The surface this nanobody covers on its target, an AAA+ ATPase domain-containing protein, is a largely nonpolar patch where a helix lies beside a beta strand. A short loop carrying a lysine joins the two, and a second helix borders the patch.

The target sequence, which may be one domain of the protein: MFTGTNTYIATSALQQAVNAAIVLEKPLLIKGEPGTGKTLLAQELANSLDTELIQWHIKSTTKAQQGLYEYDAVSRLRDSQLGDSRVNDVNNYIVKGKLWQAFEAAKRPVLLIDEIDKADIEFPNDLLLELDKMEFHVYETQQQVKAQIRPIVIITSNNEKEL

The starting nanobody: EVQLVESGGGLVQAGGSLRLSCAASGFTFSIAIMYWYRQAPGKEREWVAAIDDRGITVYADSVKGRFTISRDNSKNTVYLQMNSLKPEDTAVYYCNVNRGRRVIVLDQYWGQGTQVTVSS

This is the structural model for those sequences.
Amino acid sequence: MFTGTNTYIATSALQQAVNAAIVLEKPLLIKGEPGTGKTLLAQELANSLDTELIQWHIKSTTKAQQGLYEYDAVSRLRDSQLGDSRVNDVNNYIVKGKLWQAFEAAKRPVLLIDEIDKADIEFPNDLLLELDKMEFHVYETQQQVKAQIRPIVIITSNNEKEL
Amino acid sequence: EVQLVESGGGLVQAGGSLRLSCAASGFTFSIAIMYWYRQAPGKEREWVAAIDDRGITVYADSVKGRFTISRDNSKNTVYLQMNSLKPEDTAVYYCNVNRGRRVIVLDQYWGQGTQVTVSS
């Protein structure tokens, strides 16, 4: 049970919410103004559980697909024109996203999705769908990525809107 | 206004059973996550059990196998069946709700509590 750390004092309400998120495998949404310790909570939780923290900073252009992966077709075309042997392995042109990193982690990671309110209106729902599925297909490699354990997800927002 | 009213507490001998109820109002019960907590005199409030909107249940280690949380969405009521009671289960039991739909949020609401006393 998370109760805080030597360097992070958690209120009773926060402790209860964090432990519910862990046990029920549901994302924890933390709302509040910038600088109120939301990112620090994710770090201290990961430290407390001796697991990695994966941070995904959300921007206005961020799409849920970027959390899965991106295929760098432009670089592959350029490298092919230059005769670079790296083109022989498509994986050299796949950039893993933060959801992919979380899904393949060996120990249940903490995934921080920071400032979800910066993305467009579609992103929160798309994100939650991908988190529920816990698997996706990489079309360029014909690979299926599947999580063994659902990450501990902390979502921060400066906006009061519910997800 | 959110209201949570616990009932069913009382005095029981060790090894006995009690069933607690928590009647809820002022929110959409069917999508809420419902909790039981307890607080013994002089101790911090501790989590006992939870049940989410899908009916998935989880328990604290100290009560696993002895306590069962359940819900009846038609009656807006959550229950805690407590079996094989021990003196250390003596506490005020509180119902609690988290109103996050697909996420856990920090806004939590508490009932007034119901006293459970287990005599040896």

Residues are numbered sequentially along each chain, not by an antibody scheme. All structures and outcomes here are computed, and none has been checked by experiment.

In the starting model, the binder's CDR3 runs along the target strand, with its Ile104 tucked between strand and helix. CDR1 and CDR2 sit around target Leu24 and Lys26, while framework aromatics meet target Gln16 and Val23. Each candidate is made from the best design so far, the parent, and compared with it.

The first candidate, L106F in CDR3, ranks far worse. Binder Leu106 rests against target Leu14, and with phenylalanine there the complex cannot be modelled with confidence. The rigid ring may be too bulky for this spot beside the helix.

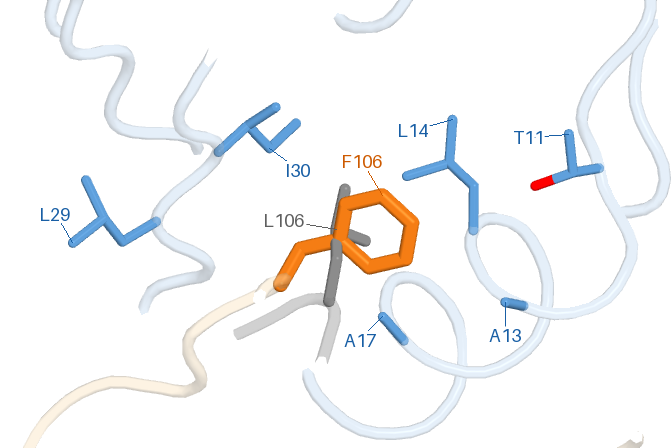
L106F, with the old side chain in gray, the new one in orange, and target residues including Leu14, Ala17 and Leu29 in blue. Dashes in these pictures mark polar contacts in a single prediction; the text goes by what most predictions agree on, which may be fewer bonds.

I104L is predicted to bind worse. Binder Ile104 touches target Ala17, Ala20, Ala21, Lys26 and Leu28, and its backbone hydrogen-bonds to that of target Pro27 and Leu29. Leucine keeps all of this except Ala17, but binder Ile33, Tyr35 and Tyr37 lose helix contacts while Trp47 gains one. Moving the side chain's branch point seems to shift how the nanobody sits.

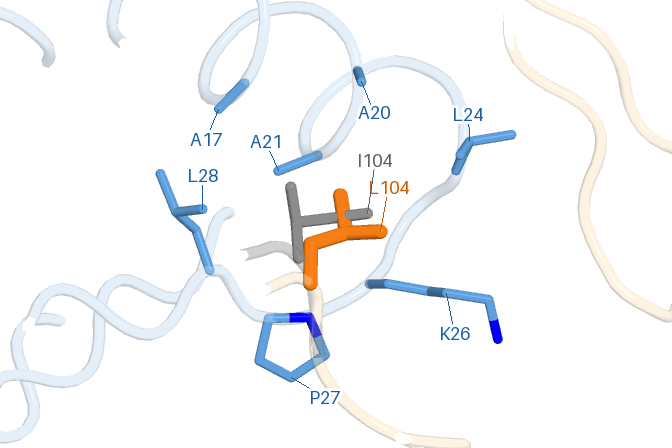
I104L among target Ala17, Ala20, Ala21, Lys26 and Leu28.

With I104Q, predicted affinity is far lower, and no reliable binding arrangement emerges. Glutamine would bring a polar amide among the target's alanines and Leu28, probably giving up water without finding hydrogen-bond partners in return.

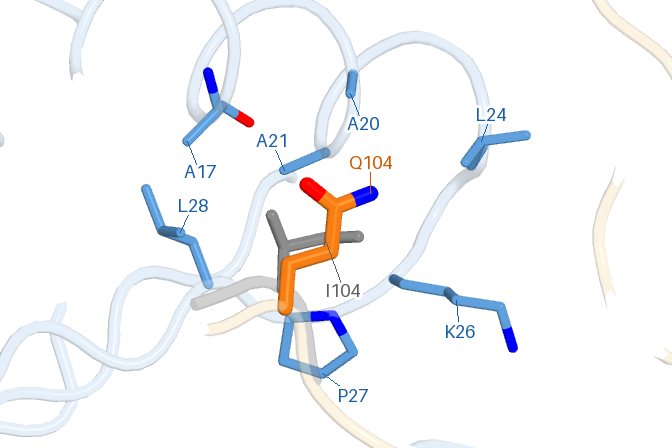
I104Q beside target Ala17, Ala20, Ala21 and Leu28.

The CDR2 swap D52E leaves the ranking about the same. Binder Asp52 lies against target Lys26, and the longer glutamate forms a salt bridge with it. An exposed ion pair competes with water, which may explain why it adds so little. The parent stays.

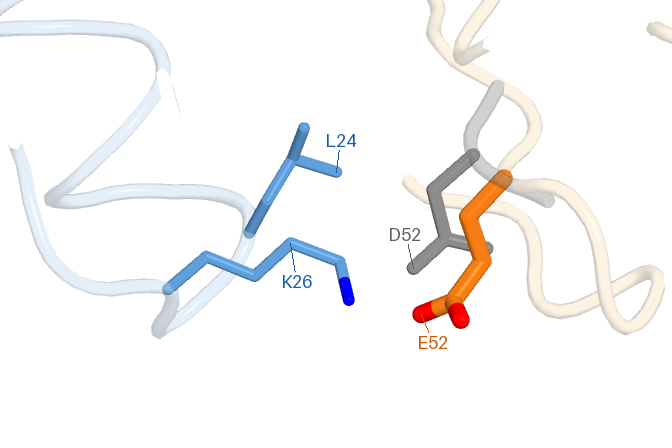
D52E near target Leu24 and Lys26.

Pairing D52E with I104V also ranks about level, and neither swap is kept. Binder Glu52 again pairs with target Lys26. Valine at binder position 104 no longer reaches that lysine, but retains the target alanines, Leu28 and the backbone hydrogen bonds. Since D52E alone is neutral, valine appears tolerated, perhaps because, like isoleucine, it is nonpolar and branched at the beta carbon.

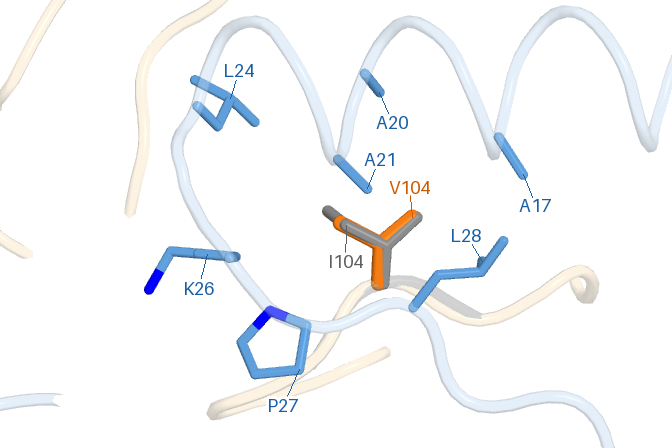
I104V with target Ala17, Ala20, Ala21, Lys26 and Leu28.

R102P, in CDR3, is disfavored by the calculation. Binder Arg102 hydrogen-bonds to target Asn125 and leans on Leu128 in the second helix, and proline keeps only the leucine contact. Elsewhere, binder Trp47 changes partners, Ala50 and Trp110 lose contacts, and Asp52 and Arg54 pick up target Leu24. Both the missing hydrogen bond and proline's constrained backbone could contribute.

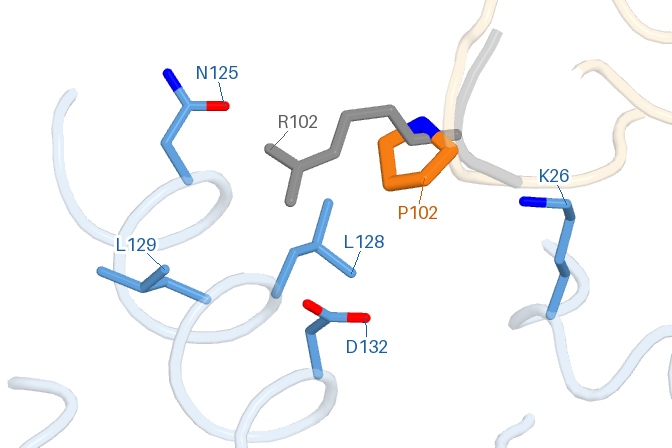
R102P facing target Asn125, Leu128 and Asp132.

The V103G candidate ranks far worse. In the parent, binder Val103 covers target Pro27 and Leu29, whereas the glycine variant has no trustworthy placement. Glycine removes that nonpolar cover and likely loosens a stretch of CDR3 that pairs with the target strand.

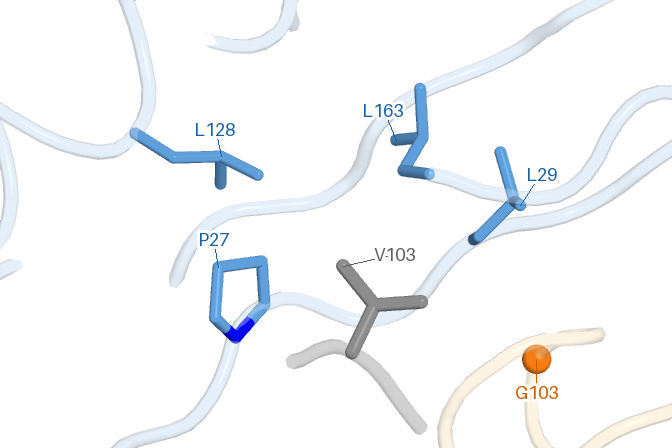
V103G laid onto the parent's pose, with target Pro27, Leu29, Leu128 and Leu163.

Predicted affinity is lower for R102S. Serine loses the arginine's hold on target Asn125 and Leu128 and only grazes target Lys26 and Pro27. It can form hydrogen bonds, but appears too short to reach the second helix.

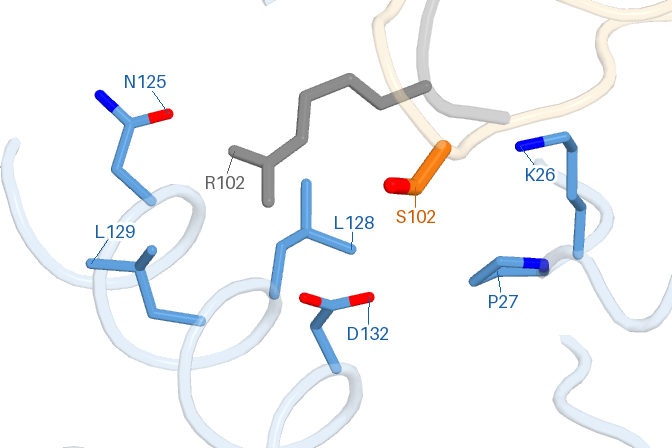
R102S with target Lys26, Pro27, Asn125 and Leu128.

V58Y in CDR2 together with R101G in CDR3 ranks better. Binder Val58 touches target Val23 and Leu24, while the tyrosine in this model rests on Leu24 alone. Binder Arg101 has no steady partner, and the glycine just brushes target Lys26. The ring may cover the leucine more fully, or losing the arginine may ease repulsion near the lysine, but the effects cannot be separated. Both swaps enter the new parent.

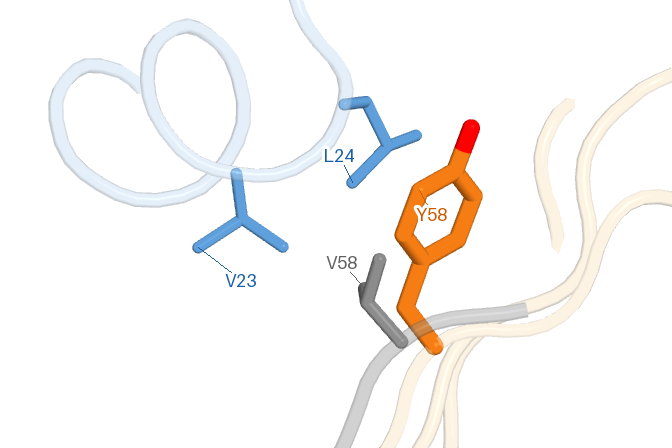
V58Y next to target Val23 and Leu24.

V103I makes no appreciable difference to the ranking and is not kept. In this parent, binder Val103 contacts target Pro27, Leu29 and Leu128. Isoleucine holds the leucines but not the proline, and binder Arg102 loses its hydrogen bond to target Asn125. A slightly larger branched side chain seems acceptable here, and that hydrogen bond does not appear indispensable.

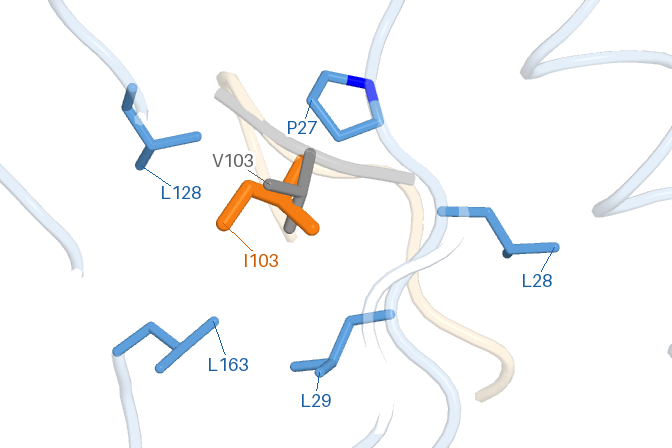
V103I amid target Pro27, Leu29, Leu128 and Leu163.

Tried on the current parent, R102S is predicted to bind far worse. The arginine's contacts with target Asn125 and Leu128 are again removed, and this time no dependable pose results. The same swap can evidently cost different amounts in different backgrounds.

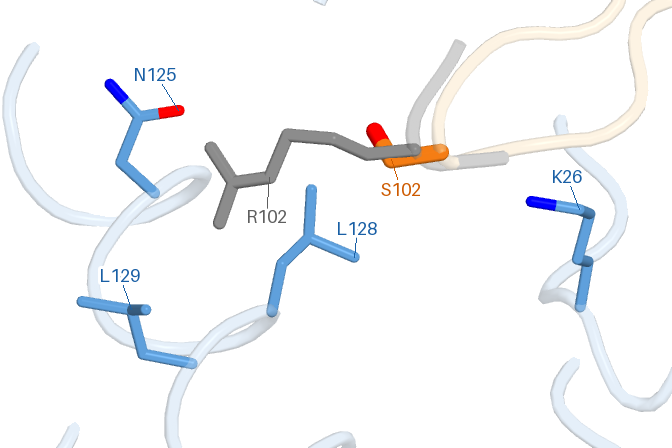
R102S near target Lys26, Asn125, Leu128 and Leu129.

The calculation strongly disfavors I104T. Threonine preserves the backbone hydrogen bonds and still meets target Ala21 and Leu28, but loses target Ala17, Ala20 and Lys26. It has nearly the shape of the valine tolerated in the earlier parent, so its hydroxyl in a nonpolar groove is the likely problem.

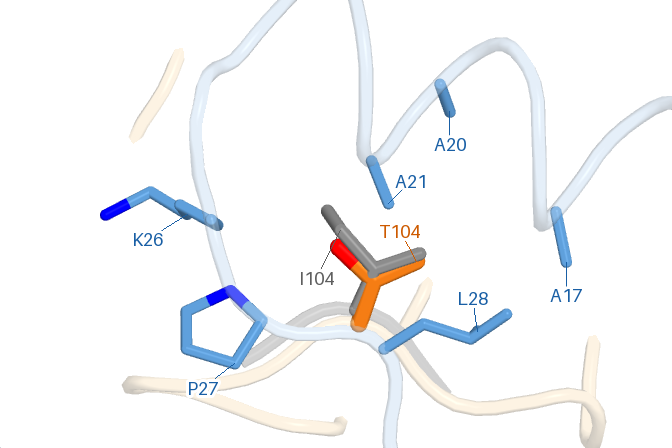
I104T among target Ala17, Ala20, Ala21 and Leu28.

A50W combined with Y58L, both in CDR2, ranks far worse. Binder Ala50 only skims target Leu24, whereas tryptophan spreads over target Ala20, Val23 and Leu24. Binder Leu58 gives up the tyrosine's contact with Leu24 for a faint touch on target Met1. Binder Ile33, Tyr35 and Trp47 each lose a partner, as Trp47, Asp52 and Ile56 find new ones. The large ring may push the nanobody into a poorer position, though either swap could be responsible.

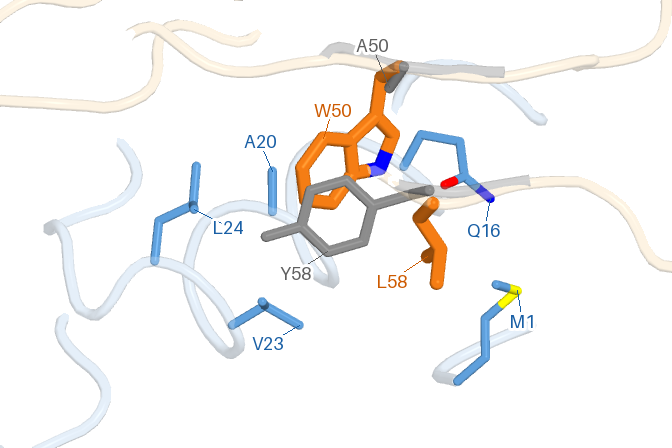
A50W and Y58L, with the old binder laid onto the new pose, near target Met1, Ala20, Val23 and Leu24.

D53E, in CDR2, is predicted to bind better. Binder Asp53 scarcely reaches target Lys26, while glutamate, one methylene longer, forms a salt bridge with it. Binder Val103 also gains target Leu163. A similar bridge from position 52 was neutral, which suggests that the placement of the charge matters. This candidate becomes the parent.

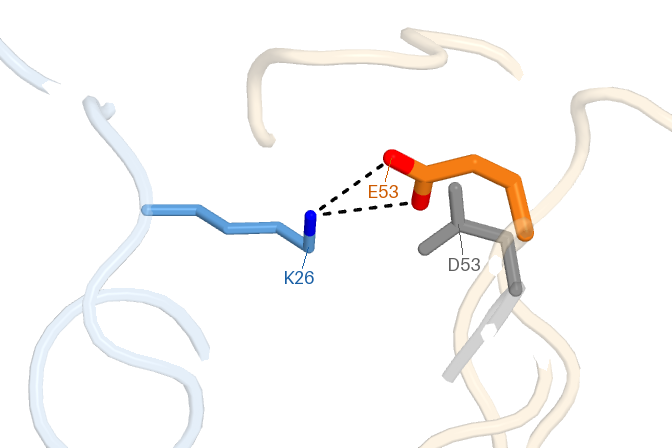
D53E beside target Lys26.

Predicted affinity is higher with the CDR3 swap G100D, which is carried forward. Neither residue makes a lasting contact with the target, so direct contacts do not explain the result. Elsewhere, the backbone of binder Gly101 gains a hydrogen bond to target Lys26, binder Tyr37 meets target Gln16, and binder Leu106 reaches target Ala17. Binder Asp52 loses the packing and salt bridge it had with Lys26 in the parent, and binder Val103 leaves target Pro27. Aspartate may act indirectly by restricting the loop's shape.

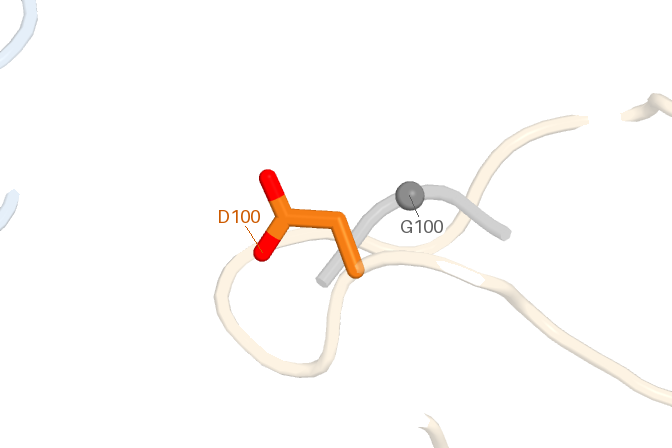
G100D, with no target residue close enough to be drawn.

R99N ranks about the same as the parent and is set aside. Binder Arg99, in CDR3, makes only glancing contact with target Glu162, and asparagine has no steady contact. Binder Tyr35 also slips off target Leu24. The opposite charges apparently contribute little at this edge of the interface.

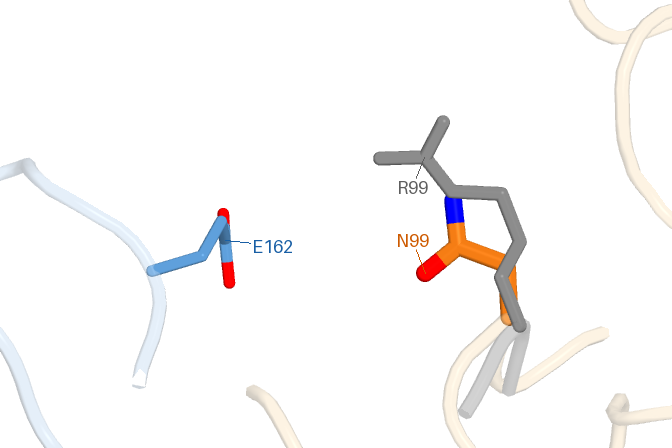
R99N near target Glu162.

The candidate carrying Y35F in CDR1 and D52G in CDR2 ranks worse. Phenylalanine keeps the tyrosine's contacts with target Ala20 and Leu24, and glycine gives up only a marginal touch on target Lys26. Binder Val103 trades target Leu128 for Pro27. These small changes do not clearly explain the drop, which could reflect the missing hydroxyl, the lost charge or a looser CDR2.

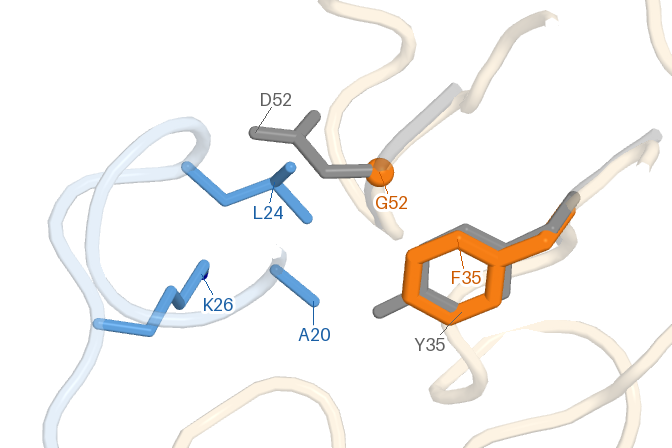
Y35F and D52G with target Ala20, Leu24 and Lys26.

The best design overall carries V58Y, R101G, D53E and G100D. It ranks far better than the start, and its interface is predicted with confidence.

Its sequence: EVQLVESGGGLVQAGGSLRLSCAASGFTFSIAIMYWYRQAPGKEREWVAAIDERGITYYADSVKGRFTISRDNSKNTVYLQMNSLKPEDTAVYYCNVNRDGRVIVLDQYWGQGTQVTVSS

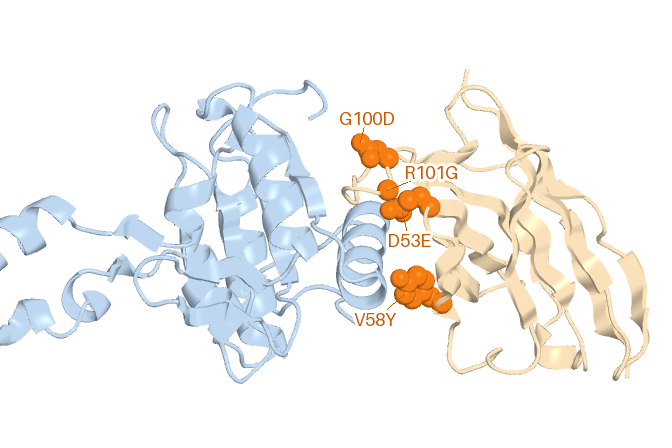
The whole final complex, with the target in pale blue, the binder in pale orange and the side chains that differ from the start as orange spheres.

Against this target, the predictions favor a CDR3 that pairs backbone to backbone with the strand and places a nonpolar, beta-branched side chain at binder position 104, against target Ala17, Ala20, Ala21 and Leu28. Isoleucine fits, and valine appears acceptable. Around that anchor they favor valine or isoleucine at 103, leucine at 106, and a long arginine at 102 reaching target Asn125 and Leu128. Binder Ile33, Tyr35, Tyr37, Trp47, Tyr58 and Trp110 cover the helix from target Gln16 to Leu24.

Target Lys26 is best met by glutamate at binder position 53 and the backbone of Gly101, with aspartate at 100 apparently helping indirectly. Tyr58 and Gly101 are supported only as a pair. In the final model, binder Arg54 also forms a salt bridge with target Asp132.

The calculations argue against leucine or polar side chains at binder position 104, glycine at 103, serine or proline at 102, and phenylalanine at 106, as well as the combinations A50W with Y58L and Y35F with D52G. Overall, they favor preserving the close nonpolar fit of CDR3 while adjusting the residues around the target's lysine and the end of its helix.